# Nanobody variants against a DUF4157 domain-containing protein

The target was a bacterial DUF4157 domain-containing protein: MKIIYNRLIPVGKRYYAINLFGVLFAKGPCNRTIITHEKIHTAQMKELGYLFFYLAYVVEWLIRVIQYRGLHKGYLNISFEKEAYCNQSDSGYPGRRRHYSFVSYY

The starting nanobody, numbered sequentially along its chain: QVQLVESGGGLVQPGGSLRLSCAASGFTHSDYNDTWVRQAPGKGPEWIAVIGPRGKTDRTDSTKGRFTISRDNAKNTLYLQMTSLKPEDTALYYCAKEKGPLGLREYRGPGTQVTVSS

The predicted pose of the binder on its target:
Amino acid sequence: MKIIYNRLIPVGKRYYAINLFGVLFAKGPCNRTIITHEKIHTAQMKELGYLFFYLAYVVEWLIRVIQYRGLHKGYLNISFEKEAYCNQSDSGYPGRRRHYSFVSYY
Amino acid sequence: QVQLVESGGGLVQPGGSLRLSCAASGFTHSDYNDTWVRQAPGKGPEWIAVIGPRGKTDRTDSTKGRFTISRDNAKNTLYLQMTSLKPEDTALYYCAKEKGPLGLREYRGPGTQVTVSS
Repeated sequence: MKIIYNRLIPVGKRYYAINLFGVLFAKGPCNRTIITHEKIHTAQMKELGYLFFYLAYVVEWLIRVIQYRGLHKGYLNISFEKEAYCNQSDSGYPGRRRHYSFVSYY
Repeated sequence: QVQLVESGGGLVQPGGSLRLSCAASGFTHSDYNDTWVRQAPGKGPEWIAVIGPRGKTDRTDSTKGRFTISRDNAKNTLYLQMTSLKPEDTALYYCAKEKGPLGLREYRGPGTQVTVSS
């Protein structure tokens, strides 16, 4: 995964890193859990098309926010995020991941 | 307001054990990526361990399995059990919480000093 270390992106005092179109922009060192989490998202992006991934993500997030009555609870229950959080501790998971595995996390 | 407060640090002899605690307040969610990081004088920060919102853990190889992260969601408290402490473990240890979806945000505490000396 390509990681760009910089002092500008993401903008914001407490913002530390962001995955933009499969490239991780980071203001400091990333542990392998963060890297694995973002590799899973990059795989999801490649499977859906980058723009369509972001659209699907926002739509599902809004649905889950309504379903779980909370912004953070909604976030944790997005299928893309469930897959990422369930597998982020296994650094080999992105290499073994079957295509469209997020579908199992609805 | 979000706060993290570490405790349990101190002076310990080589081979000793310590349990660090990180009490969280102001969070409405119990499940973030919670981490322990250490920073020795004159060195950059070093990741020690992480526990995810679903309870899965990972830890750095550099401590060779001597440190174990855990979390009590009911008490909203993060722990680091350190055993077989060595002088090279001397550092400021702090906890951090990492939050999405608007990018990774980091909330960190002020840290607790661990000094391993004869």

All structures and binding changes described here were computed by a predictive model, not measured.

1. P53I, in the nanobody's CDR2, was predicted to strengthen binding greatly. Isoleucine rested against target Y85 as proline had, and contacts appeared elsewhere: binder P45, L102 and E106 met target P29, Y57 and Y16, respectively. Replacing the rigid ring while keeping a hydrophobic side chain may have let the whole nanobody settle more closely. This mutant became the working design.

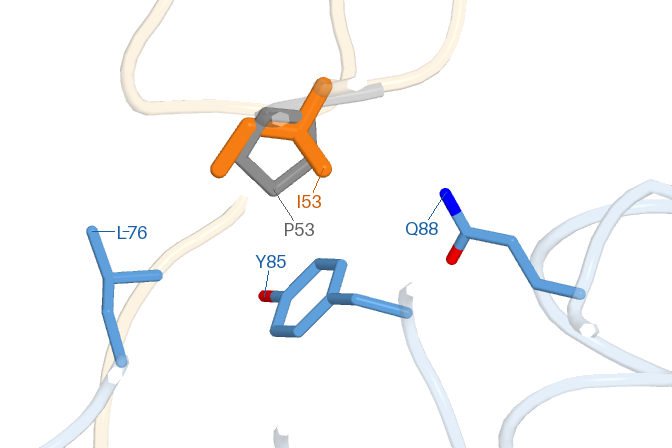
P53I, with the old side chain in gray, the new one in orange, and target L76, Y85 and Q88 in blue. These views use one predicted model apiece and draw its polar contacts as dashes; only those that persist from model to model count as bonds in the text.

2. G103Y, in CDR3, left predicted binding essentially unchanged. Glycine had only grazed target A17 and I18, whereas the tyrosine lay against target Y15 and I18. There was apparently room for an aromatic ring, but the added contact brought no clear benefit, and glycine stayed.

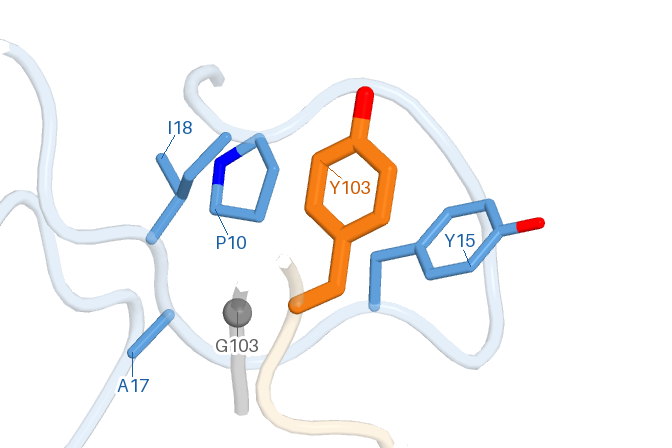
G103Y beside target P10, Y15, A17 and I18.

3. The CDR3 mutant R105V was expected to be a weaker binder than the working design. Both side chains touched target Y15, so no lost contact explained the drop. Arginine's long chain and flat, charged tip may suit an aromatic neighbor better than a short, branched valine does.

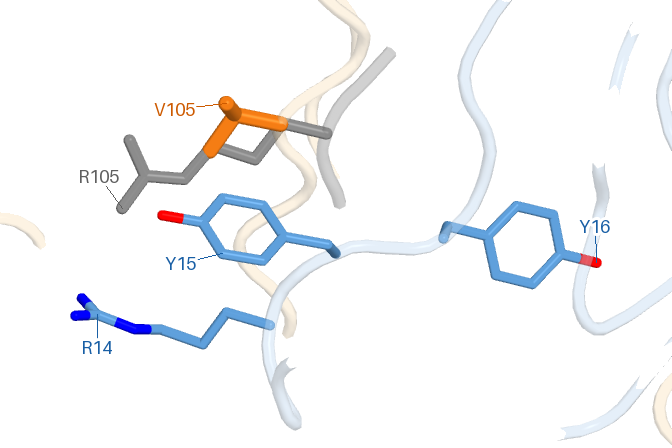
R105V with target R14, Y15 and Y16.

4. V50N was predicted to weaken binding sharply. This CDR2 valine sat against target N31 and T33, while asparagine stayed against N31 and formed a hydrogen bond to T33. A polar group must shed water to enter an interface, and the new bond may not have repaid that cost or replaced valine's nonpolar fit.

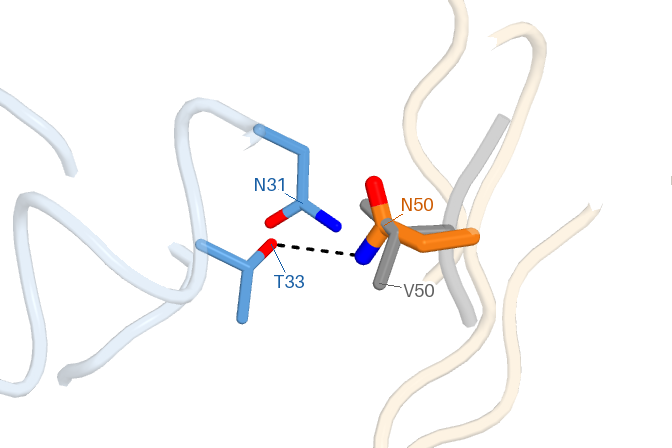
V50N next to target N31 and T33.

5. With R59W in CDR2, the nanobody was expected to bind more weakly. Either residue hydrogen-bonded to target R32 through its own backbone, and the backbones of binder G100 and P101 even gained bonds to target Y75 and Y57, respectively. These contacts did not account for the decline. Arginine was retained.

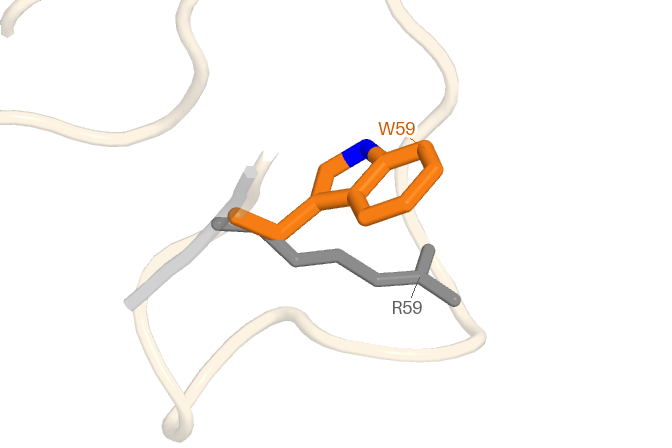
R59W, with no target residue near enough to be drawn.

6. I53T was predicted to make a much weaker binder. Isoleucine had leaned on target Y85, but the threonine mutant could not be placed reliably on the target, leaving its contacts uncertain. Threonine is branched like isoleucine yet smaller and polar, which suggests that hydrophobic bulk mattered beside that ring.

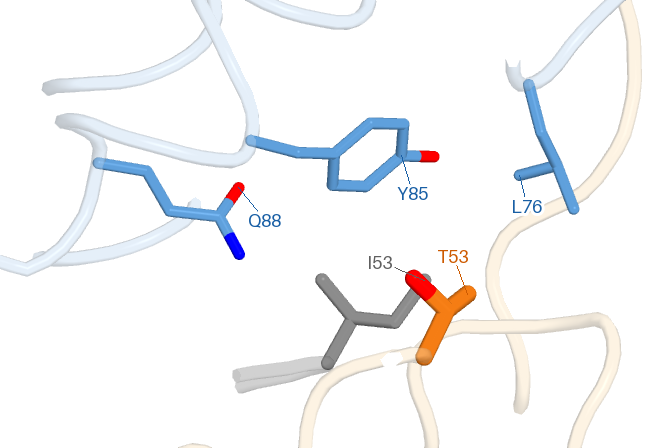
I53T with target L76, Y85 and Q88.

7. K99S, in CDR3, was predicted to strengthen binding. Lysine had pressed against target H72, whereas serine only brushed target H72, Y75 and Y85. The backbone of neighboring binder G100 gained a hydrogen bond to target Y75, although binder E98 and L102 lost their packing against target I34 and Y57, respectively. Removing a long, charged side chain may have let the loop seat itself better. The edit joined P53I in the working design.

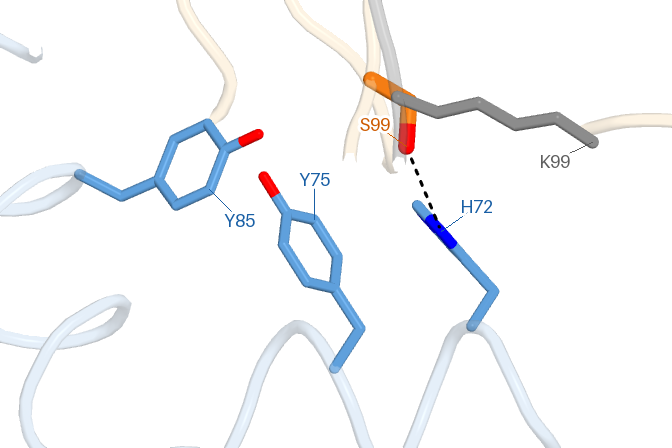
K99S among target H72, Y75 and Y85.

8. The CDR2 mutant D58Q was expected to be a far weaker binder. Aspartate had formed a salt bridge with target R32. Neutral glutamine instead lay against target T33, hydrogen-bonding to its backbone and side chain, and binder P101 lost contact with target Y57. The new bonds seemed a poor substitute for a negative charge facing the arginine.

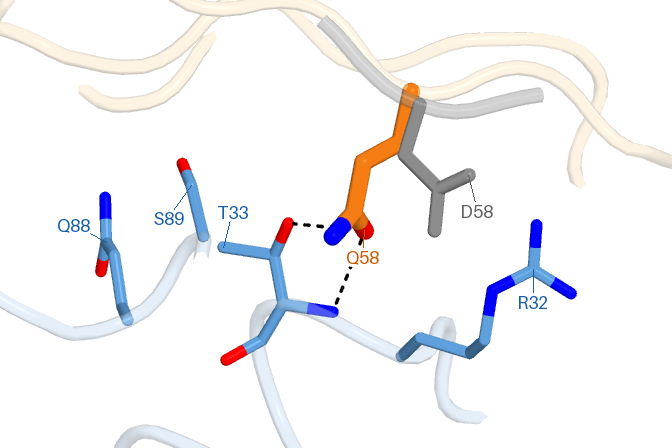
D58Q with target R32, T33, Q88 and S89.

9. For G100P in CDR3, the prediction was a large loss of binding strength. Glycine's backbone hydrogen bond to target Y75 disappeared, and proline met target H37 instead. Binder N33 also came away from target Y85, and binder P101 from target Y57. Proline restricts backbone angles and lacks an amide hydrogen, so it probably could not support the loop shape that glycine allowed.

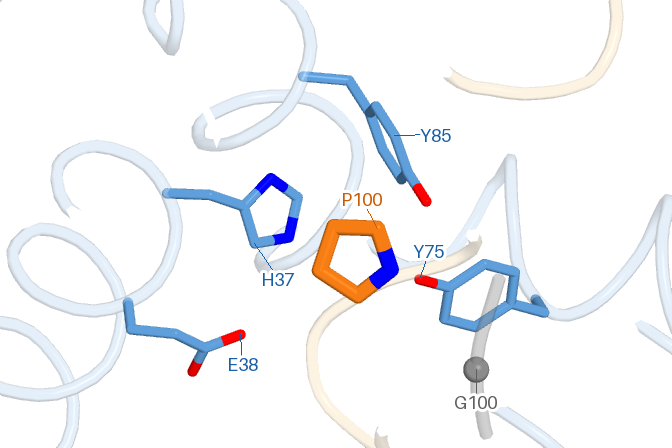
G100P, with the old binder overlaid on the new pose, near target H37, E38, Y75 and Y85.

10. V50T was predicted to weaken binding substantially. Threonine preserved valine's packing against target T33 but traded the packing against target N31 for a hydrogen bond. The two side chains have nearly the same shape, with a hydroxyl in place of a methyl. Together with V50N, this pointed to a preference for a nonpolar residue here, even though its target neighbors were polar.

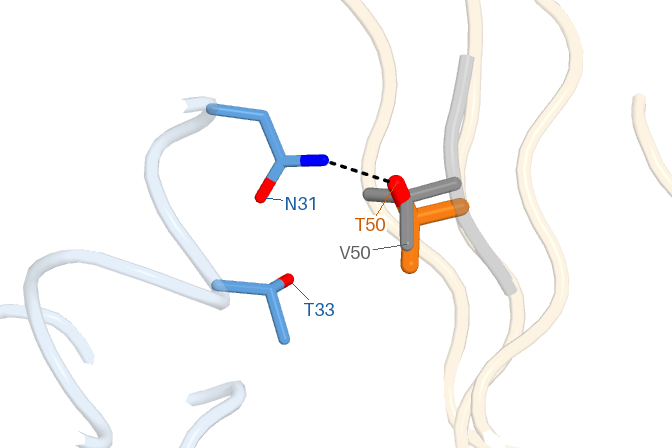
V50T beside target N31 and T33.

11. Much weaker binding was expected from L102D in CDR3. Leucine only skimmed target Y15 in the working design, and aspartate made fuller contact with it. Binder E98 regained target I34, while binder P101 lost target Y57. Holding a negative charge against an aromatic ring may have been costly, or may have disturbed the adjacent proline.

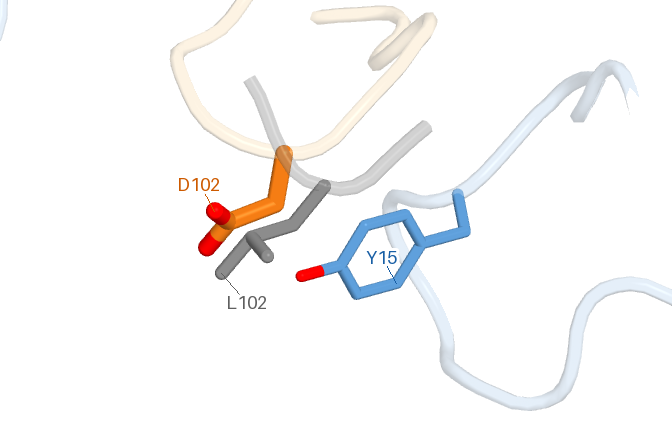
L102D next to target Y15.

12. R54G, in CDR2, made little difference to predicted binding. Arginine had rested on target C86, and glycine found no lasting partner on the target. Losing the whole side chain at no clear cost suggested that this contact contributed little. With nothing gained either, the working design kept R54.

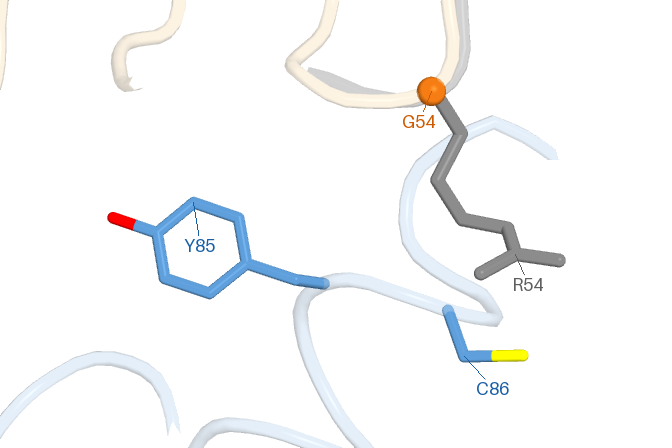
R54G with target Y85 and C86.

13. G100Y was predicted to weaken binding. Unlike proline, tyrosine preserved the backbone hydrogen bond to target Y75, which may be why the penalty was milder. However, binder P101 lost its contact with target W61, as did binder R105 with target R14. Both replacements suggested that a small, flexible glycine helped the rest of CDR3 reach its partners.

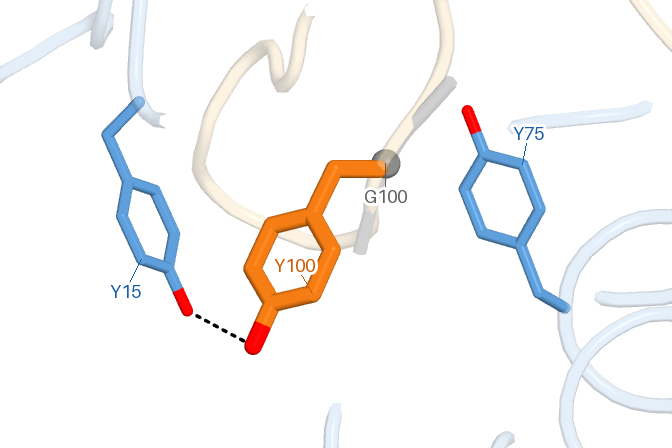
G100Y near target Y15 and Y75.

14. The CDR1 mutant T35N was expected to be a weaker binder. Threonine had made only glancing contact with target N31. Asparagine hydrogen-bonded to it, and binder E98 picked up target I34, but binder V50 lost its packing against target N31 and T33, and binder N33 left target Y85. The new bond seemed to come at the expense of more useful contacts nearby.

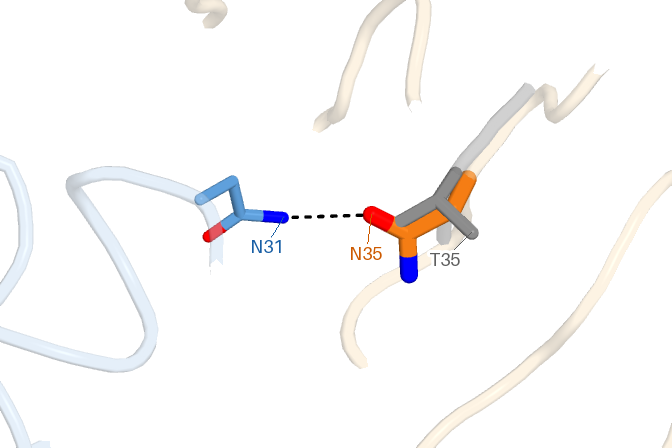
T35N beside target N31.

15. Predicted binding held about level with S99T. Like serine, threonine lightly touched target H72, Y75 and Y85. Elsewhere, binder W47 gained contact with target R32, and binder N33 lost it with target Y85. The position appeared to accept either small hydroxyl-bearing residue, and serine remained in place.

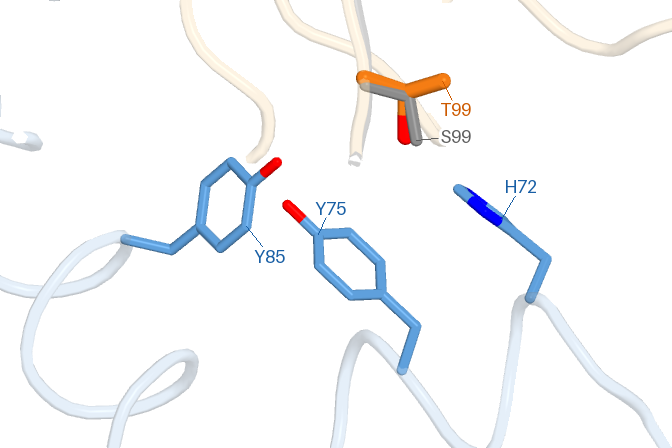
S99T among target H72, Y75 and Y85.

16. H29I, in CDR1, was expected to give a stronger binder. Neither histidine nor isoleucine made sustained contact with the target, so the interface offered no direct explanation. A hydrophobic residue here might help organize the loop, though that is conjecture. The edit was carried into the working design alongside P53I/K99S.

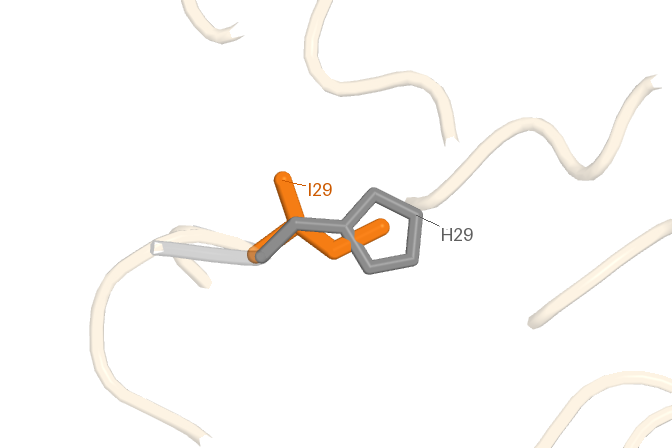
H29I, with no target residue close enough to appear.

17. I53F was predicted to weaken binding severely. Phenylalanine kept isoleucine's contact with target Y85 and extended to target C86, while binder D31 gained target L76. At the same time, binder N33 and R54 lost their respective contacts with those same residues, Y85 and C86. The larger ring may have crowded out its neighbors, implying that size and shape mattered here as well as hydrophobicity.

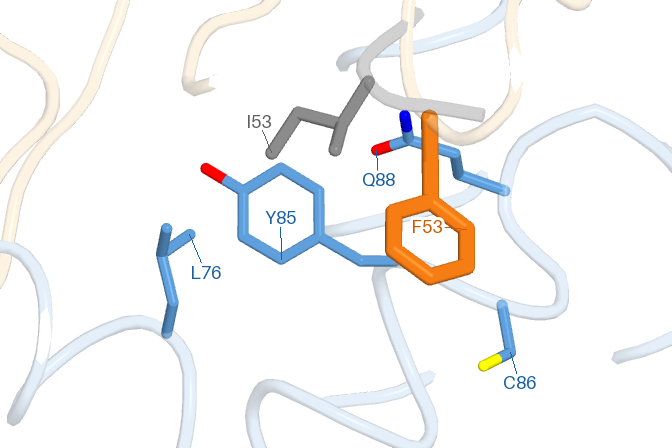
I53F with target L76, Y85, C86 and Q88.

18. The CDR3 mutant Y107D was expected to bind about as well as the working design. Tyrosine had lain against target R14, and aspartate formed a salt bridge with it. However, binder K97 and R105 now also had their positive charges close to that arginine, and the repulsion may have offset the new attraction. Tyrosine was kept.

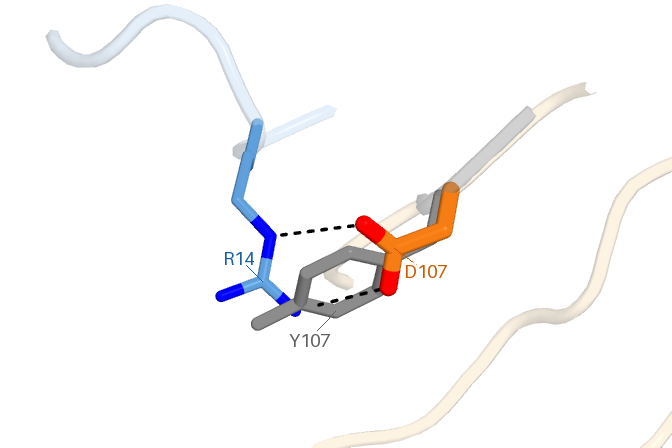
Y107D next to target R14.

19. Y107W was predicted to weaken binding greatly. In place of tyrosine's packing against target R14, tryptophan made a backbone-to-backbone hydrogen bond with it and leaned on target Y16. Binder L104 lost its backbone bond to target Y16 and its packing against target A17 and I34. Meanwhile, binder D31 gained contacts with target H72 and L76 and a salt bridge to target K73. The bulkier ring appeared to shift the nanobody, with the gains in CDR1 failing to cover the losses in CDR3.

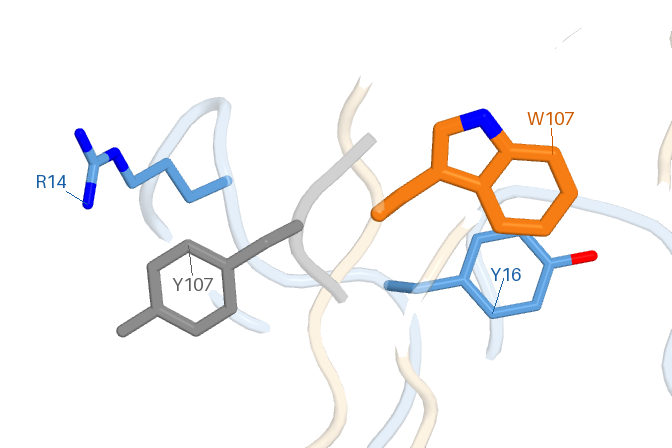
Y107W, with the old binder overlaid on the new pose, near target R14 and Y16.

The best design of the series was H29I/P53I/K99S, which was expected to be a much stronger binder than the starting nanobody and had a confidently modelled interface.

Its sequence: QVQLVESGGGLVQPGGSLRLSCAASGFTISDYNDTWVRQAPGKGPEWIAVIGIRGKTDRTDSTKGRFTISRDNAKNTLYLQMTSLKPEDTALYYCAKESGPLGLREYRGPGTQVTVSS

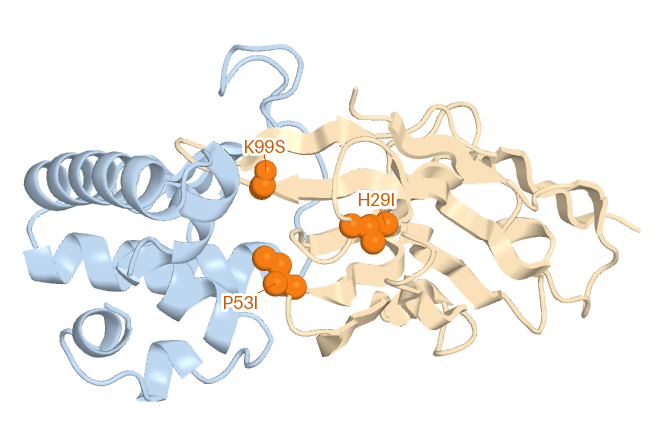
The whole final complex, with the target in pale blue, the binder in pale orange, and the side chains changed by H29I/P53I/K99S as orange spheres.

Against this target, the predictions favored an interface carried mainly by CDR2 and CDR3. In CDR2, they preferred nonpolar valine at 50 against target N31 and T33, a medium-sized aliphatic isoleucine at 53 against target Y85, and a negative charge at 58 facing target R32. That arginine was also held by binder D61 and the backbone of binder R59. In CDR1, isoleucine was preferred to histidine at 29, despite having no steady contact with the target.

In CDR3, the predictions favored a small serine or threonine at 99 and glycine at 100, with P101 nestled against target Y57, W61 and Y75. Leucine at 102 and arginine at 105 were the preferred neighbors for target Y15. The backbone of binder L104 paired with target Y16 and A17, and that of binder E106 with target R14. There was some latitude, since tyrosine at 103, aspartate at 107 and, in CDR2, glycine at 54 were each tolerated.

The predictions disfavored polar residues at 50, threonine or phenylalanine at 53, loss of the charge at 58, proline or tyrosine at 100, aspartate at 102, valine at 105, asparagine at 35, and tryptophan at 59 or 107. Many of those edits added a hydrogen bond, yet modelled binding was better served by preserving the existing packing, the charge pairing with target R32 and the fit of CDR3.